Biochemist: The target is a DUF6892 domain-containing protein from Micrococcales: MSDSPETQPAGDLPSDAIDFADLNFKLAVIQELMYEQELLTPQFVLTDFLEEHVDREVDLSKEISEPIPEVLEYFRSLPVPTEFAPAVEELFQDGGNDIYMEIAPQWSGEDSTFDIADFTDTRHFPNLSAMTLLGVDEEVLDGLRRKGIDAQLL

The starting design is a 91-residue minibinder: LEEELERLLRDSAERYGADRVVDFPDLLLLLRPLTLTEQRRDEEGRMVQTFRDPESGRSVRVTFRIEPPAGDEPPAGRRTRVRIYDIEFLQ

The two are predicted to dock like this:
């Protein structure tokens, strides 16, 4: 039935890295660890990344209202060490988050681009007690609250 | 461009108060023809984007922050808003 489900190269993902089920959950975690707490280093800087790591010319006048594919792949493959999991106590999705501005500098914040669809990744974070989320309905919020997470829609 | 940005600020100040708060899509529409040349956070955590007009070669730098919703404001129908702290026209 499924022929080739594993098309993503893991790259240099170490065995002690968190295995995320949802990329947008991972992006929210990277926001907290890289930008809010400054534990996950170095911080990503878009214009340096494009200069150093991308052979094609990215048209920064047209390609930046949606996710830039190379940037999204960078974050998809970025290892988040399991040792940082206890530091995540809150996740806050906001259209002004650094990581979203790096992935899509002219993203309007008004569509479902970064909405989290699968919350099983909460199992990795023993101290996670609060989540502010984009694009979720009350059924999702209630499910998170039953797990003891103070979950709110942005 | 300068006149359009000033009109955007004036129109939005009248609708949202005098604090340079604009709808983000409206700002993006004005900036979309330009080329992003710099993106960073300043010391106060505000987003700084610099754009170059490919026709004139002049640049504009916008310092802004996404405006959070009011505390108990319901989310339905809300547009993303930004607070503009500075617009600097370069060269």
């Amino acid at each position: 039935m499924s022929d080739s489900p594993e098309t993503q190269p893991a790259g240099d993902l170490p065995s002690d890295a968190i295995d995320f089920a949802d990329l947008n959950f991972k992006l929210a975690v990277i926001q907290e660890l890289m930008y809010e707490q400054e534990l996950l280093t170095p911080q990503f800087v878009l214009t340096d990344f494009l200069e150093e790591h991308v052979d094609r010319e990215v048209d920064l006048s047209k390609e930046i209202s949606e996710p830039i594919p190379e940037v999204l792949e960078y974050f998809r493959s970025l290892p988040v060490p399991t040792e940082f999991a206890p530091a995540v106590e809150e996740l806050f999705q906001d259209g002004g988050n650094d990581i979203y501005m790096e992935i899509a500098p002219q993203w309007s914040g008004e569509d479902s681009t970064f909405d989290i669809a699968d919350f099983t990744d909460t199992r990795h974070f023993p101290n996670l007690s609060a989540m502010t989320l984009l694009g979720v309905d009350e059924e999702v919020l209630d499910g998170l609250r039953r797990k003891g997470i103070d979950a709110q829609l942005l | 461009l300068e006149e359009e940005l000033e009109r955007l600020l004036r129109d939005s100040a009248e609708r949202y108060g005098a604090d340079r708060v604009v709808d983000f899509p409206d700002l993006l529409l004005l900036l979309r023809p330009l080329t992003l040349t710099e993106q960073r956070r300043d010391e106060e955590g505000r987003m700084v984007q610099t754009f170059r007009d490919p026709e004139s070669g002049r640049s504009v730098r916008v310092t802004f922050r996404i405006e959070p919703p009011a505390g108990d404001e319901p989310p339905a129908g809300r547009r993303t808003r930004v607070r503009i702290y500075d617009i600097e026209f370069l060269q």

Where do they meet?

Structural biologist: Mainly along the target's loops and helix from Gly96 to Glu110, where Met101 and Pro105 offer nonpolar surface among acidic residues. All structures and binding changes here are computed from predicted interfaces, not measured. Each step substitutes binder residues in the incumbent, the best design so far.

Biochemist: Binder Leu28 packs against target Gln106 and Ser108, while Leu34 grazes target Leu60 and Ser61. How does Leu28Phe with Leu34Glu bind compared with the start?

Structural biologist: More weakly, the model predicts. It finds no reliable bound arrangement, so contacts cannot explain the decline.

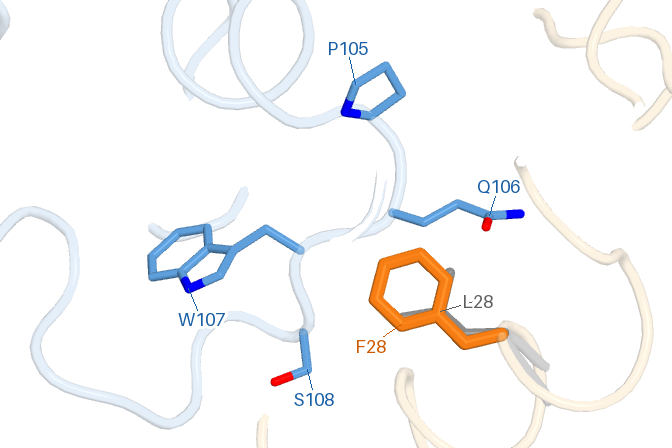
Leu28Phe overlaid on the earlier pose, with the old side chain gray, the new orange, and target Pro105 through Ser108 blue. Throughout, dashed lines are the polar contacts of just the one model drawn; the discussion ignores those that don't recur across predictions.

Biochemist: Binder Gln39 lies against target Met101 and hydrogen-bonds to its backbone. Can Gln39Arg with Leu28Arg out-bind the incumbent?

Structural biologist: No, it is predicted to fall short, with no dependable pose. Losing glutamine's hydrogen bond may contribute.

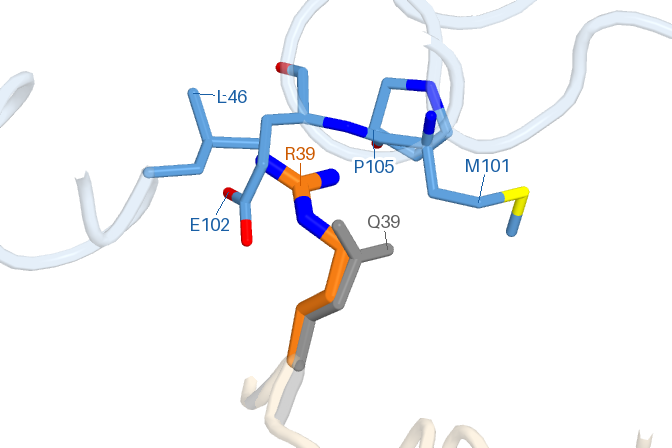
Gln39Arg overlaid on the earlier pose, near target Met101 and Glu102.

Biochemist: Would you expect Gln39Leu, again with Leu28Arg, to loosen the hold?

Structural biologist: Yes, the modelled hold loosens, and placement is uncertain. Leucine's side chain cannot hydrogen-bond, though either substitution could be responsible.

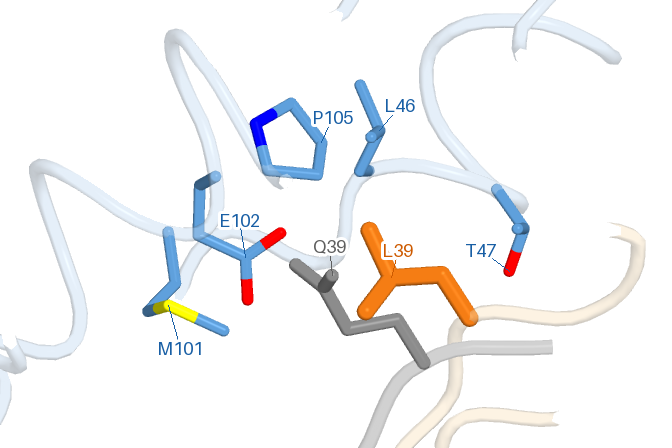
Gln39Leu near target Leu46, Thr47 and Met101.

Biochemist: Pro75, in a binder loop, rests on target Leu153. Does Pro75Val give better affinity?

Structural biologist: No, predicted affinity is about equal. Valine touches the same leucine, suggesting either small nonpolar residue serves. Proline stays.

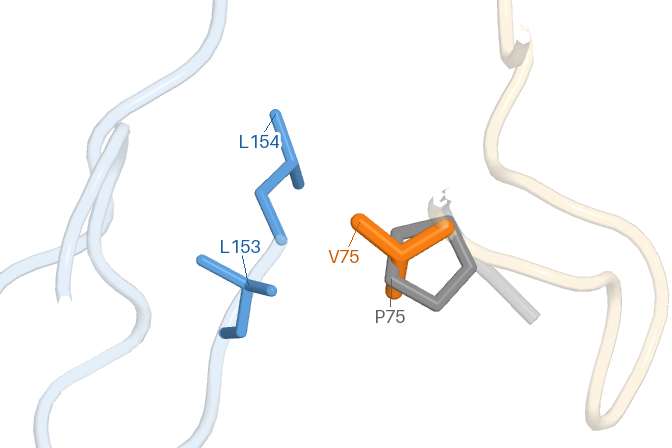
Pro75Val near target Leu153 and Leu154.

Biochemist: Binder Arg41 and Arg79 form salt bridges with target Asp98 and Glu110, respectively. With Arg41Asp and Arg79Val, would binding suffer?

Structural biologist: Yes, predicted binding suffers. No trustworthy pose emerges, but neither replacement can keep its bridge, and aspartate may repel target Asp98.

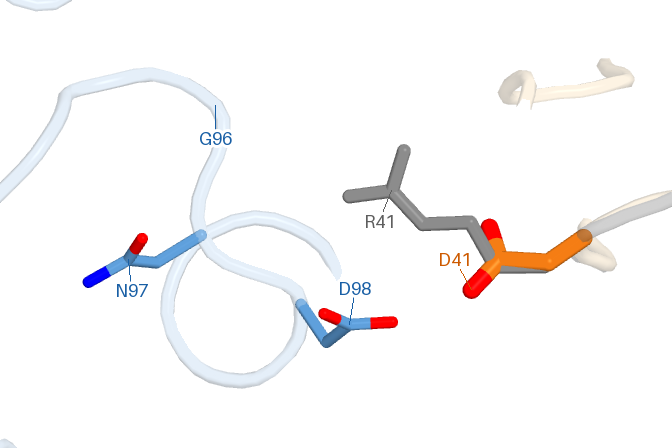
Arg41Asp overlaid on the earlier pose, near target Gly96 through Asp98.

Biochemist: If Arg41Tyr alone replaces that bridging arginine on the binder's second strand, should we expect improvement?

Structural biologist: Yes, a large improvement is expected, and this becomes the incumbent. Tyrosine packs against target Tyr35, Gln43 and Asp98 and hydrogen-bonds to Glu102. Its ring and hydroxyl probably suit this partly aromatic, partly acidic patch better than a single charge pair.

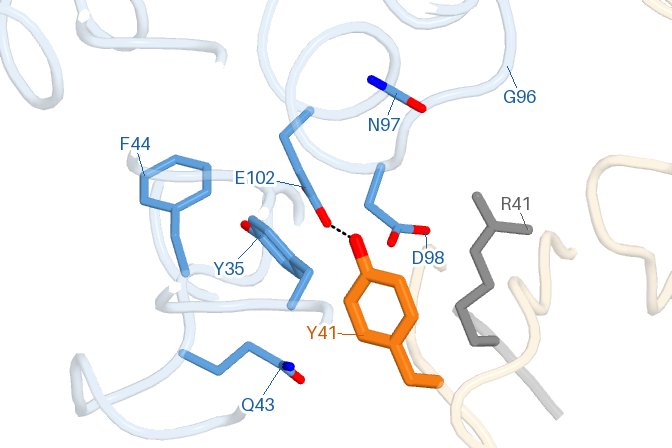
Arg41Tyr near target Tyr35, Gln43, Asp98 and Glu102.

Biochemist: Leu28, on the binder's second helix, still meets target Gln106 and Ser108. Describe how adding only Leu28Arg compares with the incumbent.

Structural biologist: It is predicted to bind far more weakly. Arginine hydrogen-bonds to target Pro105's backbone and touches Gln106 and Trp107. However, binder Ile66 loses packing with target Asp94, and binder Arg78 with target Gly109 and Glu110, which may outweigh the new bond.

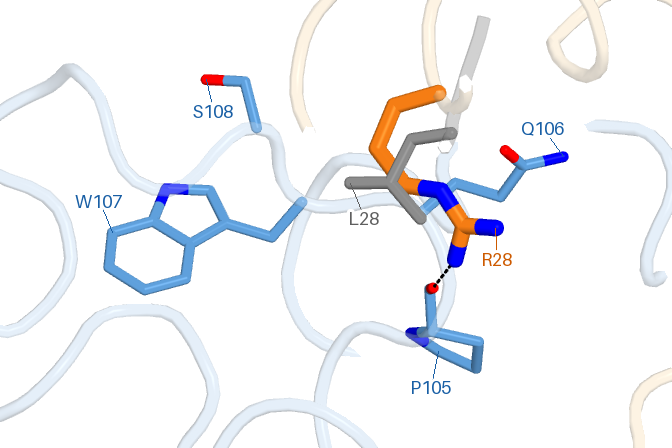
Leu28Arg near target Pro105 through Ser108.

Biochemist: Binder Pro25 contacts target Ser108 and Glu110, and Tyr41 occupies the patch by target Tyr35. Can Pro25Ile with Tyr41Thr out-bind the incumbent?

Structural biologist: No, it falls far short in the prediction and has no convincing placement. Threonine probably lacks tyrosine's reach, although losing proline could also matter.

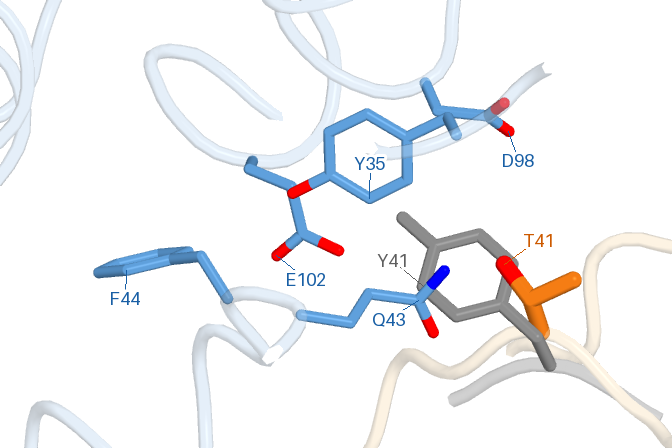
Tyr41Thr overlaid on the earlier pose, near target Tyr35, Asp98 and Glu102.

Biochemist: Binder Thr35 only brushes target Leu60 and Ser61. Would Thr35Gln, with Leu28Arg beside target Gln106, loosen the hold?

Structural biologist: No, the predicted hold tightens, and both substitutions join the incumbent. Gln35 packs against target Ser61, while Arg28 bonds to target Pro105's backbone and contacts Gln106 through Ser108. Binder Leu31 and Gln49 gain hydrogen bonds to that loop too. Since Leu28Arg alone fares poorly, glutamine makes the difference here, perhaps by letting the second strand settle differently. Its effect without Arg28 is unknown.

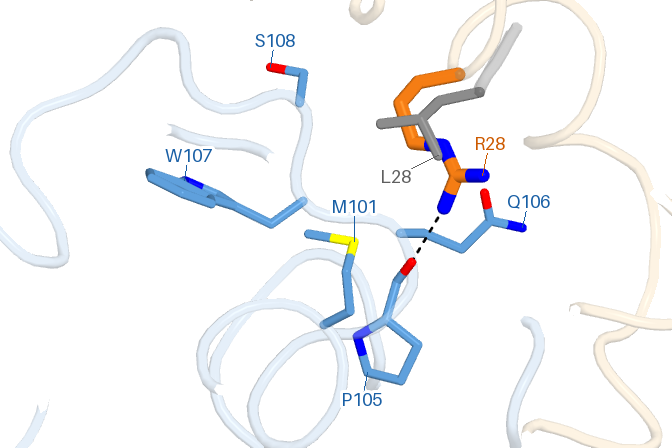
Leu28Arg near target Met101 and Pro105 through Ser108.

Biochemist: Binder Leu36 nestles among target Leu60, Ile64 and Pro105, and Arg79 pairs with target Glu110. Does Leu36Tyr with Arg79Lys give better affinity?

Structural biologist: No, computed affinity is far poorer, with no clear binding geometry. Lysine keeps the charge, so I suspect tyrosine crowds the nonpolar patch, but the effects are not separated.

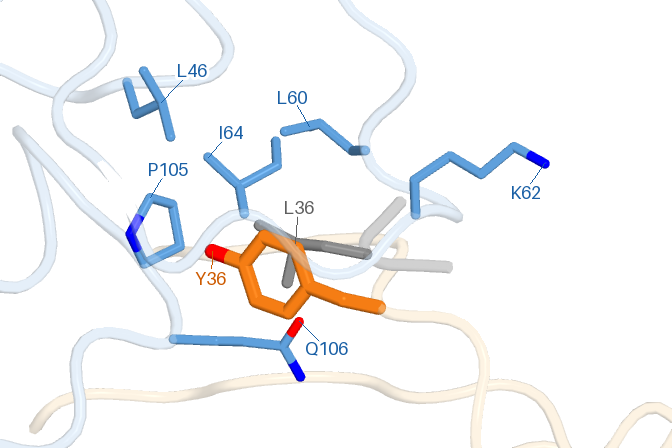
Leu36Tyr near target Leu60, Ile64 and Pro105.

Biochemist: Met47, on the binder's third strand, leans on target Met101. With Met47His, would binding suffer?

Structural biologist: Yes, severely, according to the model. Histidine keeps that contact and hydrogen-bonds to target Asp98, but binder Tyr41 loses target Gln43, and binder Gln49 loses its bond to target Pro105. A rigid polar ring may disturb neighbours that flexible methionine accommodates.

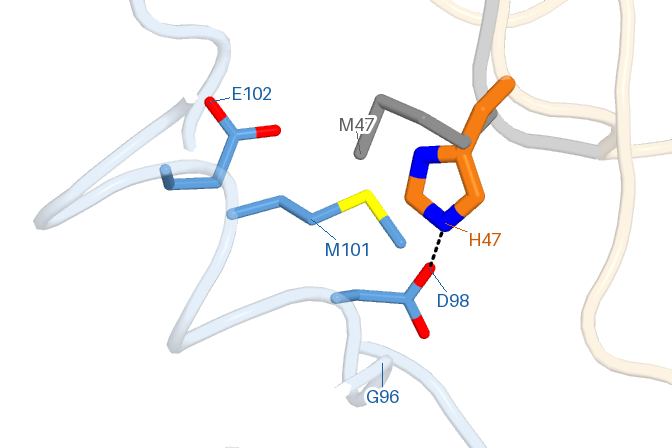
Met47His near target Asp98 and Met101.

Biochemist: Binder Glu38 scarcely reaches target Thr47. Binder Arg78 touches target Glu110, bonds to Asp111's backbone and forms a salt bridge with Asp115. Should we expect improvement from Glu38Lys with Arg78Pro?

Structural biologist: No, expect a steep decline. The pose is unresolved, but proline offers that acidic loop neither charge nor a hydrogen-bond donor, a plausible cost.

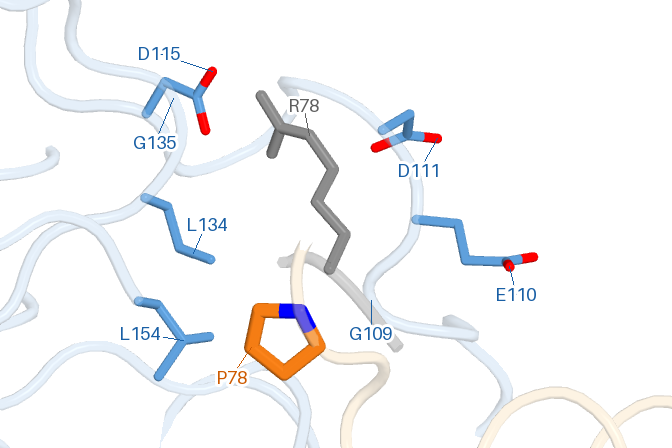
Arg78Pro overlaid on the earlier pose, near target Glu110, Asp111 and Asp115.

Biochemist: Binder Pro25 also touches target Glu110. How does Pro25Asn with Arg78Gln compare with the incumbent?

Structural biologist: Predicted binding is weaker. Asn25 only skims target Ser108 and Glu110, Gln78 makes no lasting contact, and binder Arg28 trades its bond to target Pro105 for one to Trp107. The missing positive charge may be part of the reason.

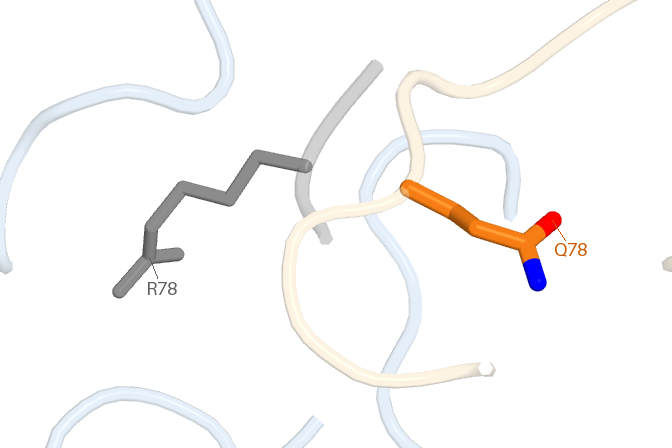
Arg78Gln with the old binder overlaid on the new pose and no target residue close enough to draw.

Biochemist: Binder Gln39 now hydrogen-bonds with target Thr47, Met101 and Glu102, and Leu36 retains its nonpolar patch. Would Leu36Tyr with Gln39Glu loosen the hold?

Structural biologist: Yes, the modelled hold loosens greatly, leaving no credible pose. Glutamate could repel target Glu102, and tyrosine may again be too bulky.

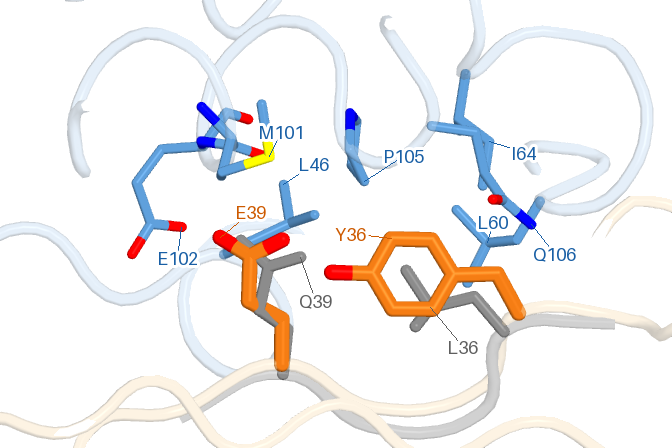
Gln39Glu and Leu36Tyr overlaid on the earlier pose, near target Leu60, Ile64, Met101 and Glu102.

Biochemist: Ile66, on the binder's fourth strand, covers target Asp94, Gly96 and Asn97. Does Ile66Val with Gln39Arg give better affinity?

Structural biologist: No, predicted affinity is much poorer, and the docking is uncertain. Arginine may not fit glutamine's hydrogen-bonding arrangement, though this pair cannot establish that.

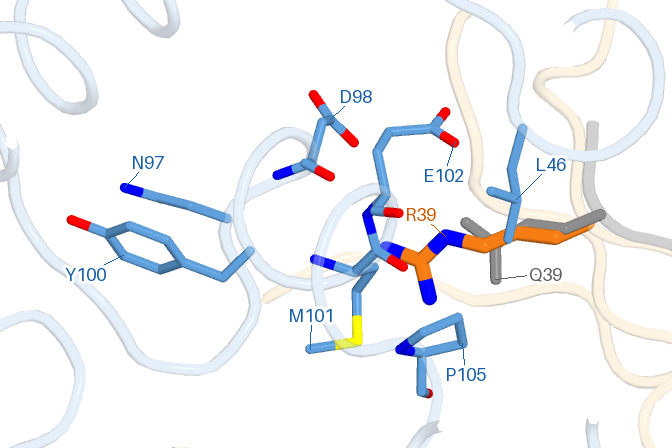
Gln39Arg overlaid on the earlier pose, near target Leu46, Met101 and Glu102.

Biochemist: Binder Leu31 hydrogen-bonds through its backbone to target Gln106. With Leu31Met, would binding suffer?

Structural biologist: No, it is predicted to hold steady. Methionine makes only glancing contact with Gln106, suggesting this position contributes little. Leucine stays.

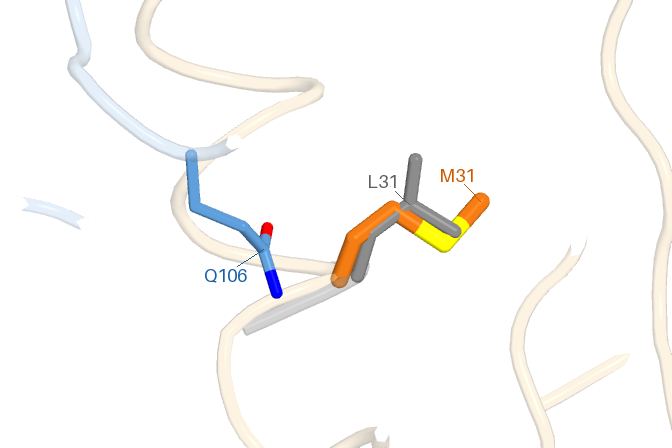
Leu31Met near target Gln106.

Biochemist: Binder Phe24 spans target Gly95, Gly96, Met101 and Ser108, and Ile66 still covers target Asp94, Gly96 and Asn97. Should we expect improvement from Phe24Val with Ile66Val?

Structural biologist: Yes, improvement is expected, and both are kept. Val24 touches only target Ser108, and Val66 retains target Asp94 and Gly96. Binder Arg28 loses some packing, but Leu36 gains a backbone hydrogen bond with target Leu60, and binder Gln39 and Pro68 reach target Leu46 and Phe92, respectively. Smaller side chains may let the binder seat differently, though neither substitution earns the credit alone.

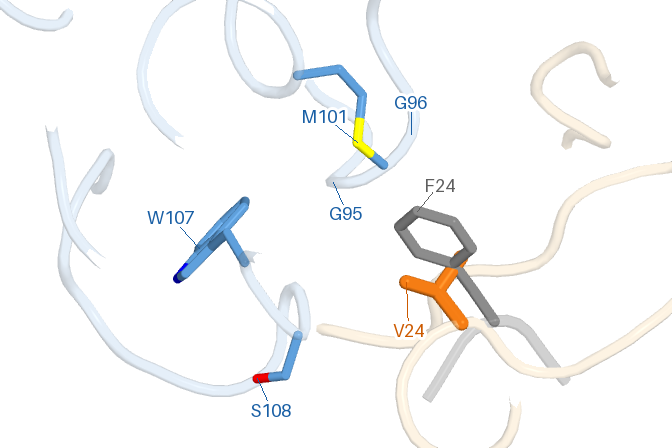
Phe24Val near target Gly95, Gly96, Met101 and Ser108.

Biochemist: Which design ranks best overall?

Structural biologist: The one carrying Phe24Val, Leu28Arg, Thr35Gln, Arg41Tyr and Ile66Val, with a confidently modelled interface and far better predicted binding than the start: LEEELERLLRDSAERYGADRVVDVPDLRLLLRPLQLTEQRYDEEGRMVQTFRDPESGRSVRVTFRVEPPAGDEPPAGRRTRVRIYDIEFLQ

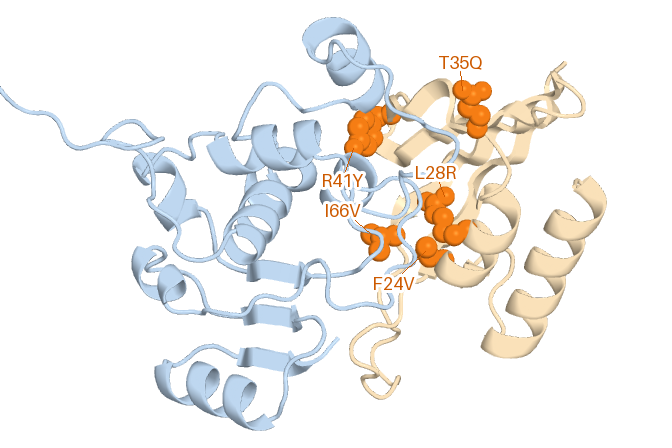
The final complex, with the target pale blue, the binder pale orange and side chains that differ from the start as orange spheres.

Biochemist: What does this target want from a binder?

Structural biologist: The predictions favor tyrosine at binder position 41, against target Tyr35 and Glu102, and a neutral amide at 39 for hydrogen bonding. They favor aliphatic packing from Leu36 onto target Ile64 and Pro105, flexible Met47 on target Met101, and positive Arg78 beside target Asp115. Arginine at 28 is favored only alongside glutamine at 35, and valines at 24 and 66 as a pair. Positions 31 and 75 tolerate the nonpolar swaps tried.

They argue against histidine at 47 and, less directly because those substitutions come in pairs, against bulk at 36, charge or leucine at 39, short side chains at 41 and removing the charge at 78. A new hydrogen bond appears to be no bargain when it costs contacts elsewhere.